The target was a DUF3127 domain-containing protein from Prolixibacteraceae.

Target sequence: MSLEIKGKISQVLAVASGVSKAGKEWKKQEFVIETDDQFPRQVCFTLFNDKISLLEGLNSGEDVNVSFSVESREFNGRWYHNINAWRIDRLAPETPQDLPPEFTPDDIPPAPTDQDDLPF

Starting minibinder sequence: SNFYDSENIFYSAYFEIKRMVEKGESKEEIIDGIDVFFDMYEKSGLELEELIDRLKRLKKKLQQ

Predicted starting complex, target first:
């Protein structure tokens, strides 16, 4: 089962990183989207290590579909939640199929369908 | 901008270390994870004393 949500990137936060003496490296970066609905919500995602590269070329204002997983853990009576992004797809501005194409031949997939099975 | 939540990253990292223990990862691998956490923490300017104390105790136990 895949969790996905569409929105517009509103923040890209600084990379937090650490290195051990043995050379083990850990990087995390957060980014925030505003969801694309009648009552927008903010969702803050975490990227771990090599997944940080998913943000290359993306800036605030980009429309994206984010694939993620969710896990919660309790600490001293308080619940902490992780929203871990593992894929970010840049969405083209809506491309009405009646616009004249400016395509090189045959390499362009059909416009993505808006199939979001998440309960909201 | 001003909505950075660095504590969430550290709690996430702490739980990842706990998961390594639960899965039976090697002592060396777990200690490396703890040392990465400490390196990040020293750079952060945050005060997460309970997390740090728990990880220090875990590291000491693993080194015995």
């Amino acid at each position: 089962m895949s969790l996905e949500i569409k929105g517009k990137i509103s923040q890209v936060l600084a990379v937090a990183s650490g290195v051990s003496k043995a050379g083990k490296e850990w990087k995390k970066q957060e980014f925030v989207i505003e969801t694309d609905d009648q009552f927008p919500r903010q969702v803050c995602f975490t990227l771990f290590n090599d997944k940080i590269s998913l943000l290359e070329g993306l800036n605030s204002g980009e429309d994206v579909n984010v694939s993620f997983s969710v896990e919660s853990r309790e600490f001293n009576g308080r619940w902490y939640h992780n929203i871990n992004a593992w894929r970010i797809d840049r969405l083209a501005p809506e491309t009405p199929q009646d616009l004249p194409p400016e395509f090189t031949p045959d390499d362009i997939p059909p416009a993505p369908t808006d199939q979001d099975d998440l309960p909201f | 901008s001003n909505f950075y939540d660095s504590e969430n990253i550290f709690y996430s990292a702490y739980f990842e270390i706990k998961r390594m223990v639960e899965k039976g990862e090697s002592k060396e691998e777990i200690i490396d994870g703890i040392d990465v956490f400490f390196d990040m923490y020293e750079k952060s300017g945050l005060e997460l004393e309970e997390l740090i104390d728990r990880l220090k105790r875990l590291k000491k136990k693993l080194q015995q």

All structures and binding outcomes described here were computed predictions, not measurements.

## Step 1: positions 14 and 19

Binder tyrosine 14 was changed to glutamate and arginine 19 to lysine, both in helix 1. The tyrosine had rested against target Phe75, and the arginine had formed a salt bridge with target Glu71, close to Arg73. Following these changes, the binder was predicted to bind far less tightly than the starting reference. It could not be placed reliably on the target, and neither change could be singled out. Both were discarded.

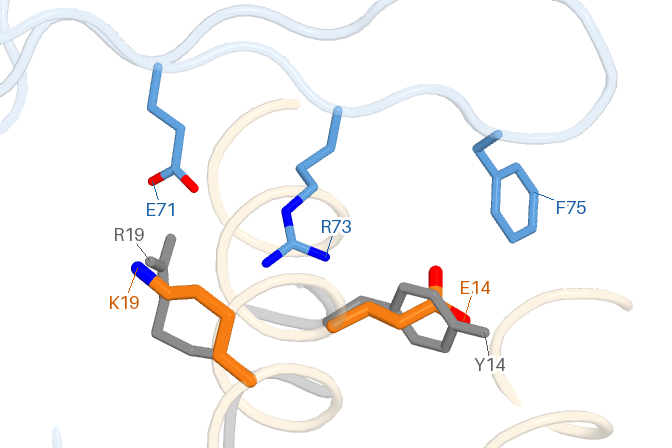
Tyrosine 14 to glutamate and arginine 19 to lysine, overlaid on the reference pose, with old side chains gray, new ones orange, and target Glu71, Arg73 and Phe75 blue. Throughout, dashed lines are the polar contacts of just the one model drawn; the text follows the consensus of the predictions, so the two can differ.

## Step 2: positions 33 and 43

In binder helix 2, glycine 33 was changed to tryptophan and lysine 43 to threonine. The glycine had grazed target Lys24, and the lysine had hydrogen-bonded to the backbone of target Ser17. This variant was expected to bind far more weakly than the reference and was dropped. No dependable binding arrangement emerged, though threonine may have been too short to keep the backbone bond.

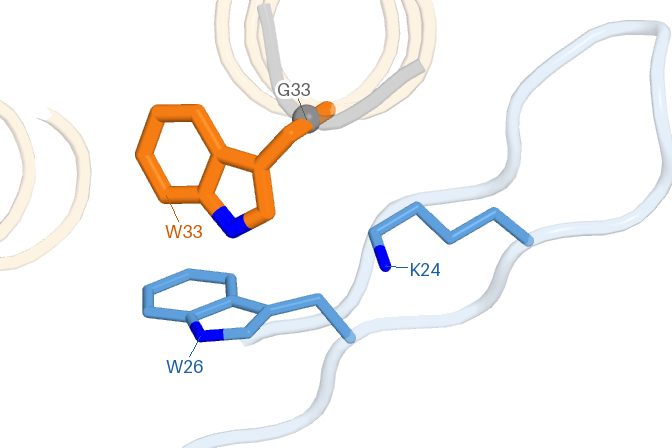
Glycine 33 to tryptophan, overlaid on the reference pose, with target Lys24 and Trp26.

## Step 3: position 5

Binder aspartate 5, a loop residue with no consistent target contact, was changed to phenylalanine. Per the model, this probably raised affinity, and the variant became the reference. The ring lay against target Ala14, Val15 and Ala16, while binder Ser12 and Ala13 gained packing against target Lys28. The benefit may have come from removing the aspartate's charge and did not necessarily depend on the ring.

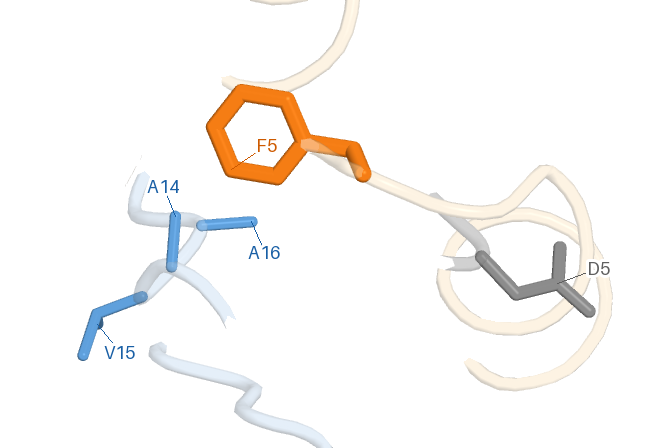
Aspartate 5 to phenylalanine, with the old binder overlaid on the new pose beside target Ala14, Val15 and Ala16.

## Step 4: positions 33 and 43

Binder glycine 33, marginally in contact with target Lys24 and Trp26, was changed to alanine, and lysine 43, bonded to the target Ser17 backbone, to glutamate. Given these changes, the binder was predicted to bind far worse, and the reference stood. The binder shifted, its Ala33 meeting target Phe120 and its Ala13 leaving target Trp26 and Lys28. Binder Glu43 found no stable partner, plausibly because glutamate cannot replace lysine as a hydrogen-bond donor.

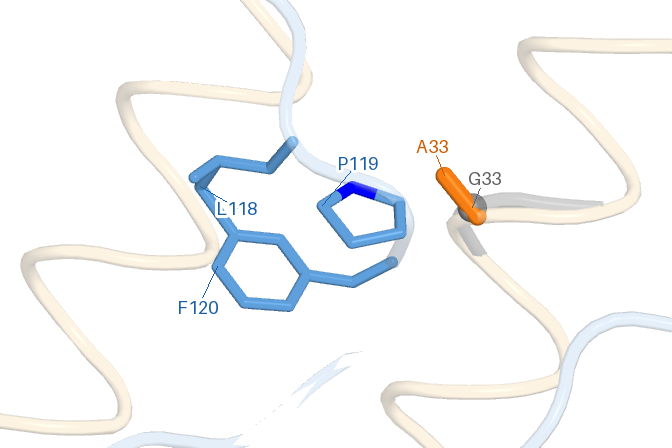
Glycine 33 to alanine, with the old binder overlaid on the new pose beside target Leu118, Pro119 and Phe120.

## Step 5: positions 33 and 54

Binder glycine 33, beside target Lys24 and Trp26, was changed to tyrosine, and arginine 54 in helix 3 to valine. The arginine had contacted target Phe75 and hydrogen-bonded to Asn76. Predicted engagement of the target intensified, and both changes were carried forward. The tyrosine packed against target Lys24 and Trp26, while the valine retained only the Phe75 contact. Either added aromatic packing or a compact nonpolar neighbor for Phe75 could have helped.

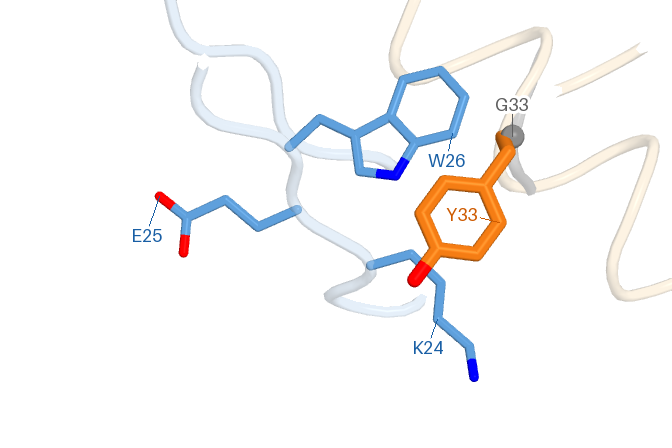
Glycine 33 to tyrosine, with target Lys24, Glu25 and Trp26.

## Step 6: positions 18 and 33

Binder lysine 18 in helix 1 was changed to glutamate, and tyrosine 33 back to glycine. The lysine had sat near the like charge of target Arg73, and the tyrosine against target Lys24 and Trp26. Following these changes, the binder was predicted to bind more tightly and became the reference. The glutamate formed a salt bridge with Arg73, while the glycine made little contact. Binder Met20 and Met40 regained contacts with target Trp26 and Ala16, respectively, that step 5 had removed. Turning repulsion into attraction was a plausible cause, although it was not tested alone.

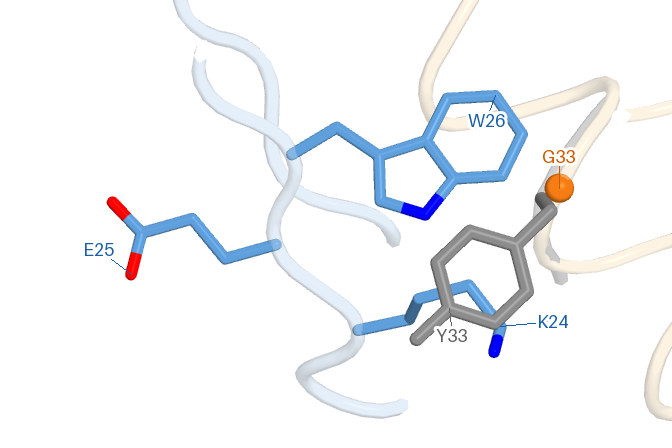
Tyrosine 33 to glycine, with target Lys24, Glu25 and Trp26.

## Step 7: position 5

Binder phenylalanine 5, which lay across target Ala14, Val15 and Ala16, was changed to leucine. The variant was expected to bind about as tightly as the reference, which was retained. Leucine still reached Ala14 and Ala16, and binder Tyr4 gained contact with target Leu13. An aromatic ring at position 5 appeared dispensable.

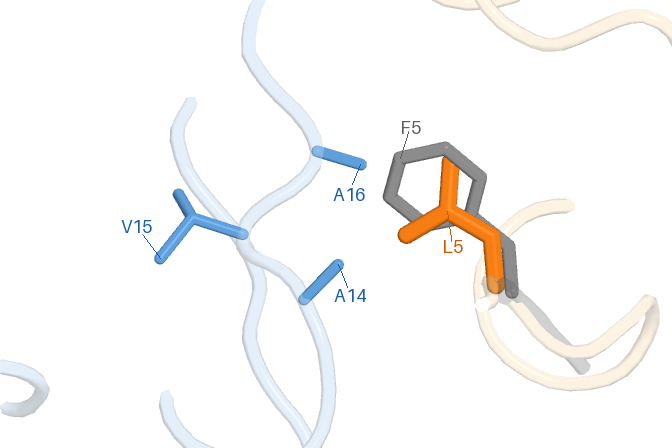
Phenylalanine 5 to leucine, with target Ala14, Val15 and Ala16.

## Step 8: positions 32 and 36

In binder helix 2, aspartate 32 was changed to glutamate and valine 36 to tryptophan. Both had touched target Ser20 and Lys24, and the valine also Gly18, Val19 and Trp26. Per the model, affinity probably fell sharply, and neither change was kept. The complex could not be modelled with confidence. Tryptophan may have been too large for the valine's snug site, although the glutamate could have contributed.

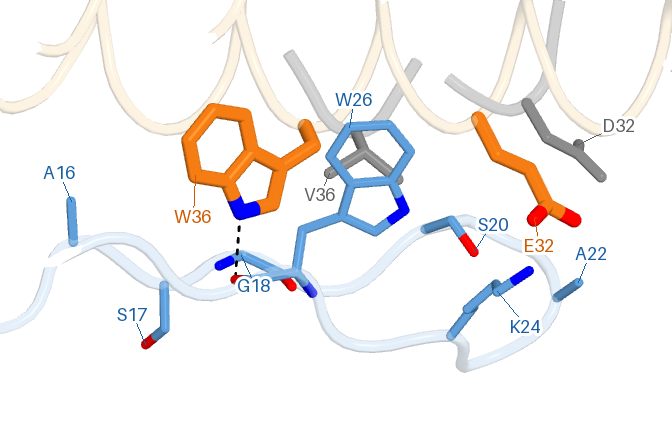
Valine 36 to tryptophan and aspartate 32 to glutamate, with target residues including Gly18, Ser20, Lys24 and Trp26.

## Step 9: position 5

Binder phenylalanine 5, packed against target Ala14 through Ala16, was changed to serine. Given serine, the binder was predicted to bind much as before, so phenylalanine stayed. The serine hydrogen-bonded to the backbone of target Ala14. Because a small polar residue served about as well as two hydrophobic ones, the gain in step 3 probably owed more to losing aspartate than to adding bulk.

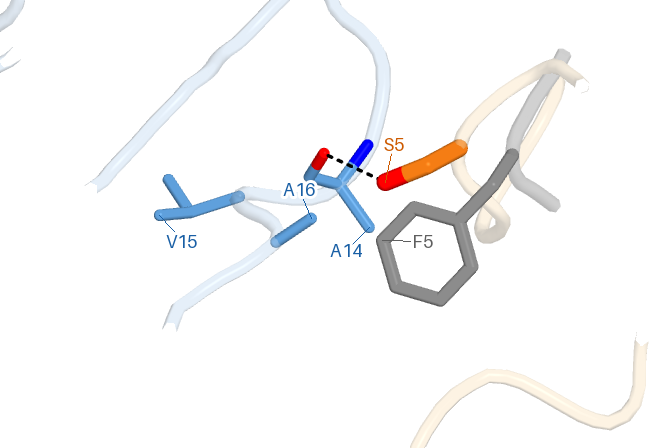
Phenylalanine 5 to serine, with target Ala14, Val15 and Ala16.

## Step 10: positions 15 and 16

In binder helix 1, phenylalanine 15 was changed to glutamate and glutamate 16 to valine. The ring had lain against target Arg73 and Tyr80, while the original glutamate had touched target Trp26 and Phe48 and formed a salt bridge with Lys28. Predicted engagement waned severely, and the variant was dropped. Its position on the target was uncertain. Removing aromatic packing and a charge pair together probably undermined the center of the interface.

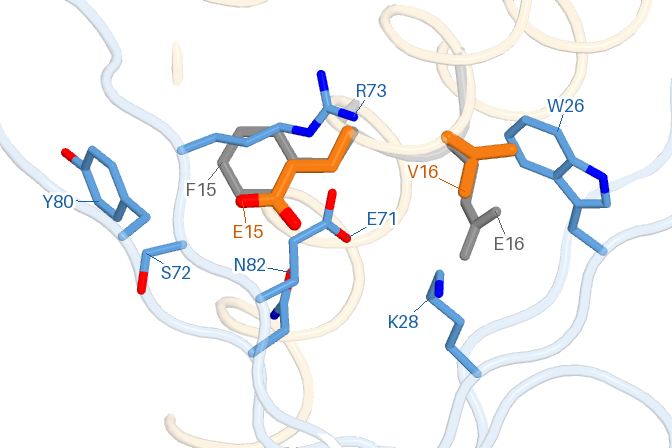
Phenylalanine 15 to glutamate and glutamate 16 to valine, overlaid on the reference pose, with target residues including Trp26, Lys28, Arg73 and Tyr80.

## Step 11: position 6

Binder serine 6, a loop residue hydrogen-bonded to target Glu30, was changed to aspartate. Following this change, the binder was predicted to bind far less tightly, and serine was retained. The aspartate placed a negative charge beside Glu30, so the loss most likely reflected exchanging a hydrogen bond for repulsion.

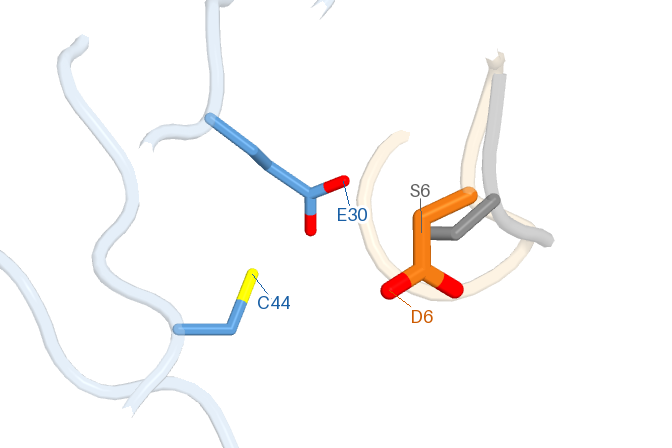
Serine 6 to aspartate, with target Glu30 and Cys44.

## Step 12: positions 12 and 27

Binder serine 12 in helix 1 was changed to asparagine, and lysine 27 in helix 2 to proline. The serine had touched and hydrogen-bonded to target Lys28, whereas the lysine had no regular target partner. The variant was expected to bind more weakly than the reference and was not kept. The asparagine bonded to target Lys28, Asn82 and Asn84, so the contacts did not explain the decline. Proline may have disturbed its helix, or asparagine may have crowded the site.

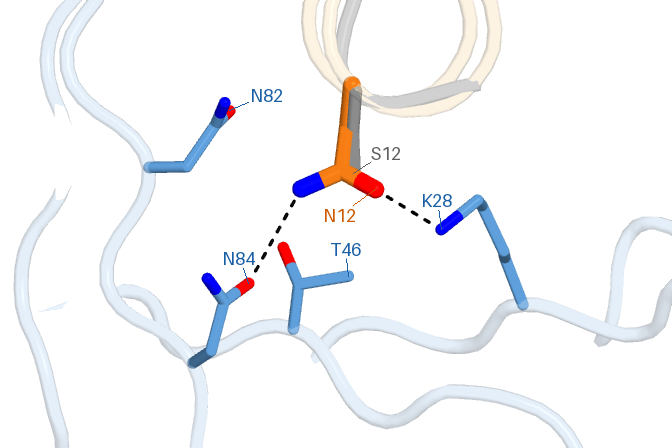
Serine 12 to asparagine, with target Lys28, Thr46, Asn82 and Asn84.

## Step 13: positions 9 and 33

Binder isoleucine 9 in helix 1 was changed to phenylalanine, and glycine 33 to alanine. The isoleucine had nestled among target Ala16, Lys28, Gln29 and Glu30, and the glycine had skimmed target Lys24 and Trp26. Per the model, the pair probably lowered affinity greatly, and it was discarded. The ring touched only Lys28, the alanine had no lasting contact, and the binder moved, breaking the bonds from its Ser6 and Asn8 to target Glu30. The ring may have fitted poorly, though a cost from alanine could not be excluded.

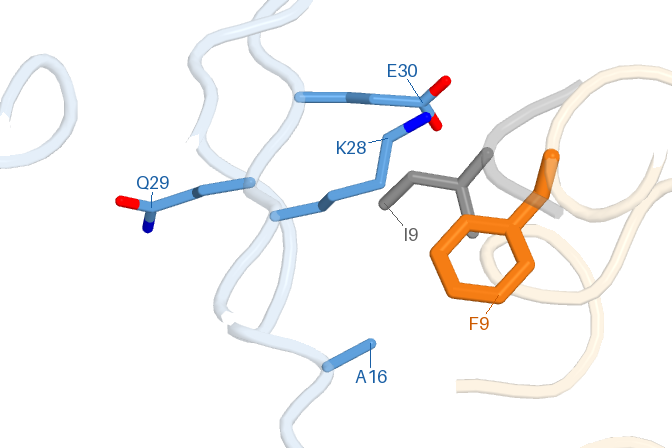
Isoleucine 9 to phenylalanine, with target Ala16, Lys28, Gln29 and Glu30.

## Step 14: positions 12 and 18

Binder serine 12, bonded to target Lys28, was changed to threonine, and glutamate 18, paired with target Arg73, to tyrosine. Given these changes, the binder was predicted to bind far worse, leaving the reference in place. In a displaced pose, the threonine lay against target Asn82 and the tyrosine against Arg73. Packing apparently could not replace the hydrogen bond and salt bridge, whose separate contributions remained unresolved.

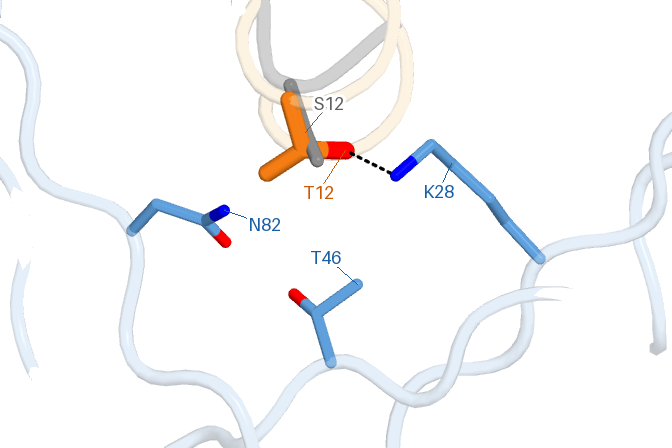
Serine 12 to threonine, with target Lys28, Thr46 and Asn82.

## Step 15: positions 2 and 50

Binder asparagine 2, a loop residue touching target Ala14, was changed to glutamate, and glutamate 50 in helix 3 to aspartate. Residue 50 had contacted target Phe75 and hydrogen-bonded to Asn76. Predicted engagement persisted essentially unchanged, and the reference was kept. Of these contacts only the one with Phe75 survived, suggesting that the others contributed little.

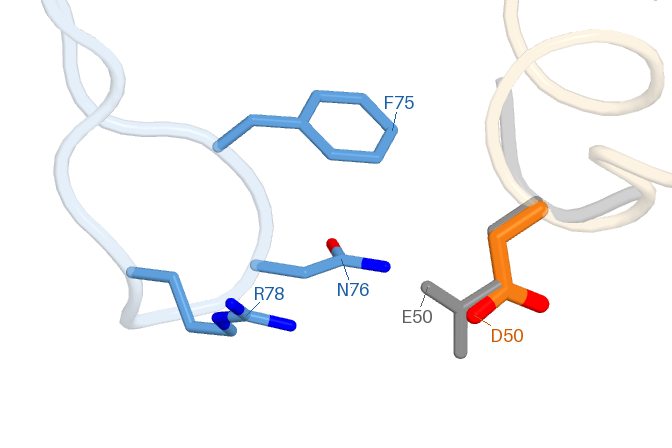
Glutamate 50 to aspartate, with target Phe75, Asn76 and Arg78.

## Step 16: positions 15 and 40

Binder phenylalanine 15, against target Arg73 and Tyr80, was changed to aspartate, and methionine 40 in helix 2, against target Ala16, Ser17 and Trp26, to phenylalanine. Following these changes, the binder was predicted to bind far less tightly, and both were dropped. No reliable placement was obtained. As in step 10, an acid had replaced the ring at position 15, suggesting that this ring mattered, although a rigid substitute for methionine might also have fitted badly.

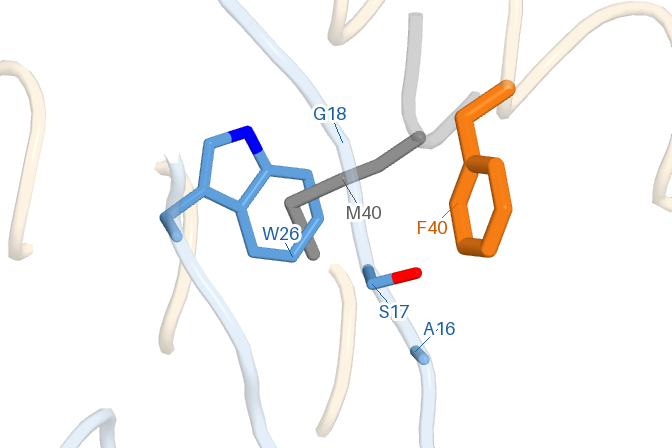
Methionine 40 to phenylalanine, with target Ala16, Ser17, Gly18 and Trp26.

## Step 17: positions 2 and 6

Binder asparagine 2, touching target Ala14, was changed to serine, and serine 6, bonded to target Glu30, to alanine. The variant was expected to bind more weakly than the reference and was not adopted. The new serine lost touch with the target, and the alanine only brushed Glu30. Since losing the position 2 contact had been tolerated in step 15, the missing hydroxyl at position 6 was the likelier cause.

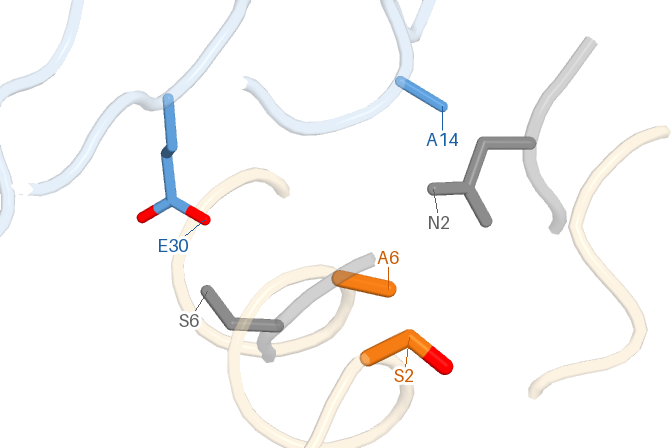
Serine 6 to alanine and asparagine 2 to serine, with target Ala14 and Glu30.

## Overall result

The best design was the one from step 6, predicted to bind far better than the start, with a confidently modelled interface. It carried aspartate 5 to phenylalanine, lysine 18 to glutamate and arginine 54 to valine.

Final sequence: SNFYFSENIFYSAYFEIERMVEKGESKEEIIDGIDVFFDMYEKSGLELEELIDVLKRLKKKLQQ

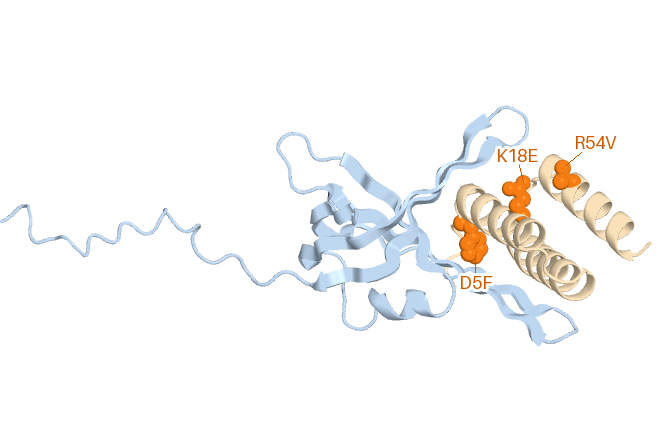
The whole final complex, with the target pale blue, the binder pale orange and side chains that differ from the start as orange spheres.

The predictions favored a binder that complemented the target's charges: hydrogen-bond donors at Ser6 and Asn8 for target Glu30, a small Ser12 and acidic Glu16 for target Lys28, acidic Glu18 and Glu22 for target Arg73, and basic Arg19 for target Glu71. They also favored close nonpolar packing, with binder Ile9, Val36 and Met40 on the target strands around Ala16 and Trp26, and binder Tyr11, Tyr14, Phe15 and Val54 around target Phe75 and Tyr80. Binder Lys43 supplied a long donor to the target Ser17 backbone. Most of these preferences rested on paired changes or on contacts alone.

Binder positions 2 and 50 tolerated some variation, and position 5 accepted phenylalanine, leucine or serine. The predictions disfavored aspartate at binder position 5 and especially 6 and, with less certain attribution, acids at 14 or 15, larger side chains at 12, aromatic rings at 9, 36 or 40, and replacement of Lys43.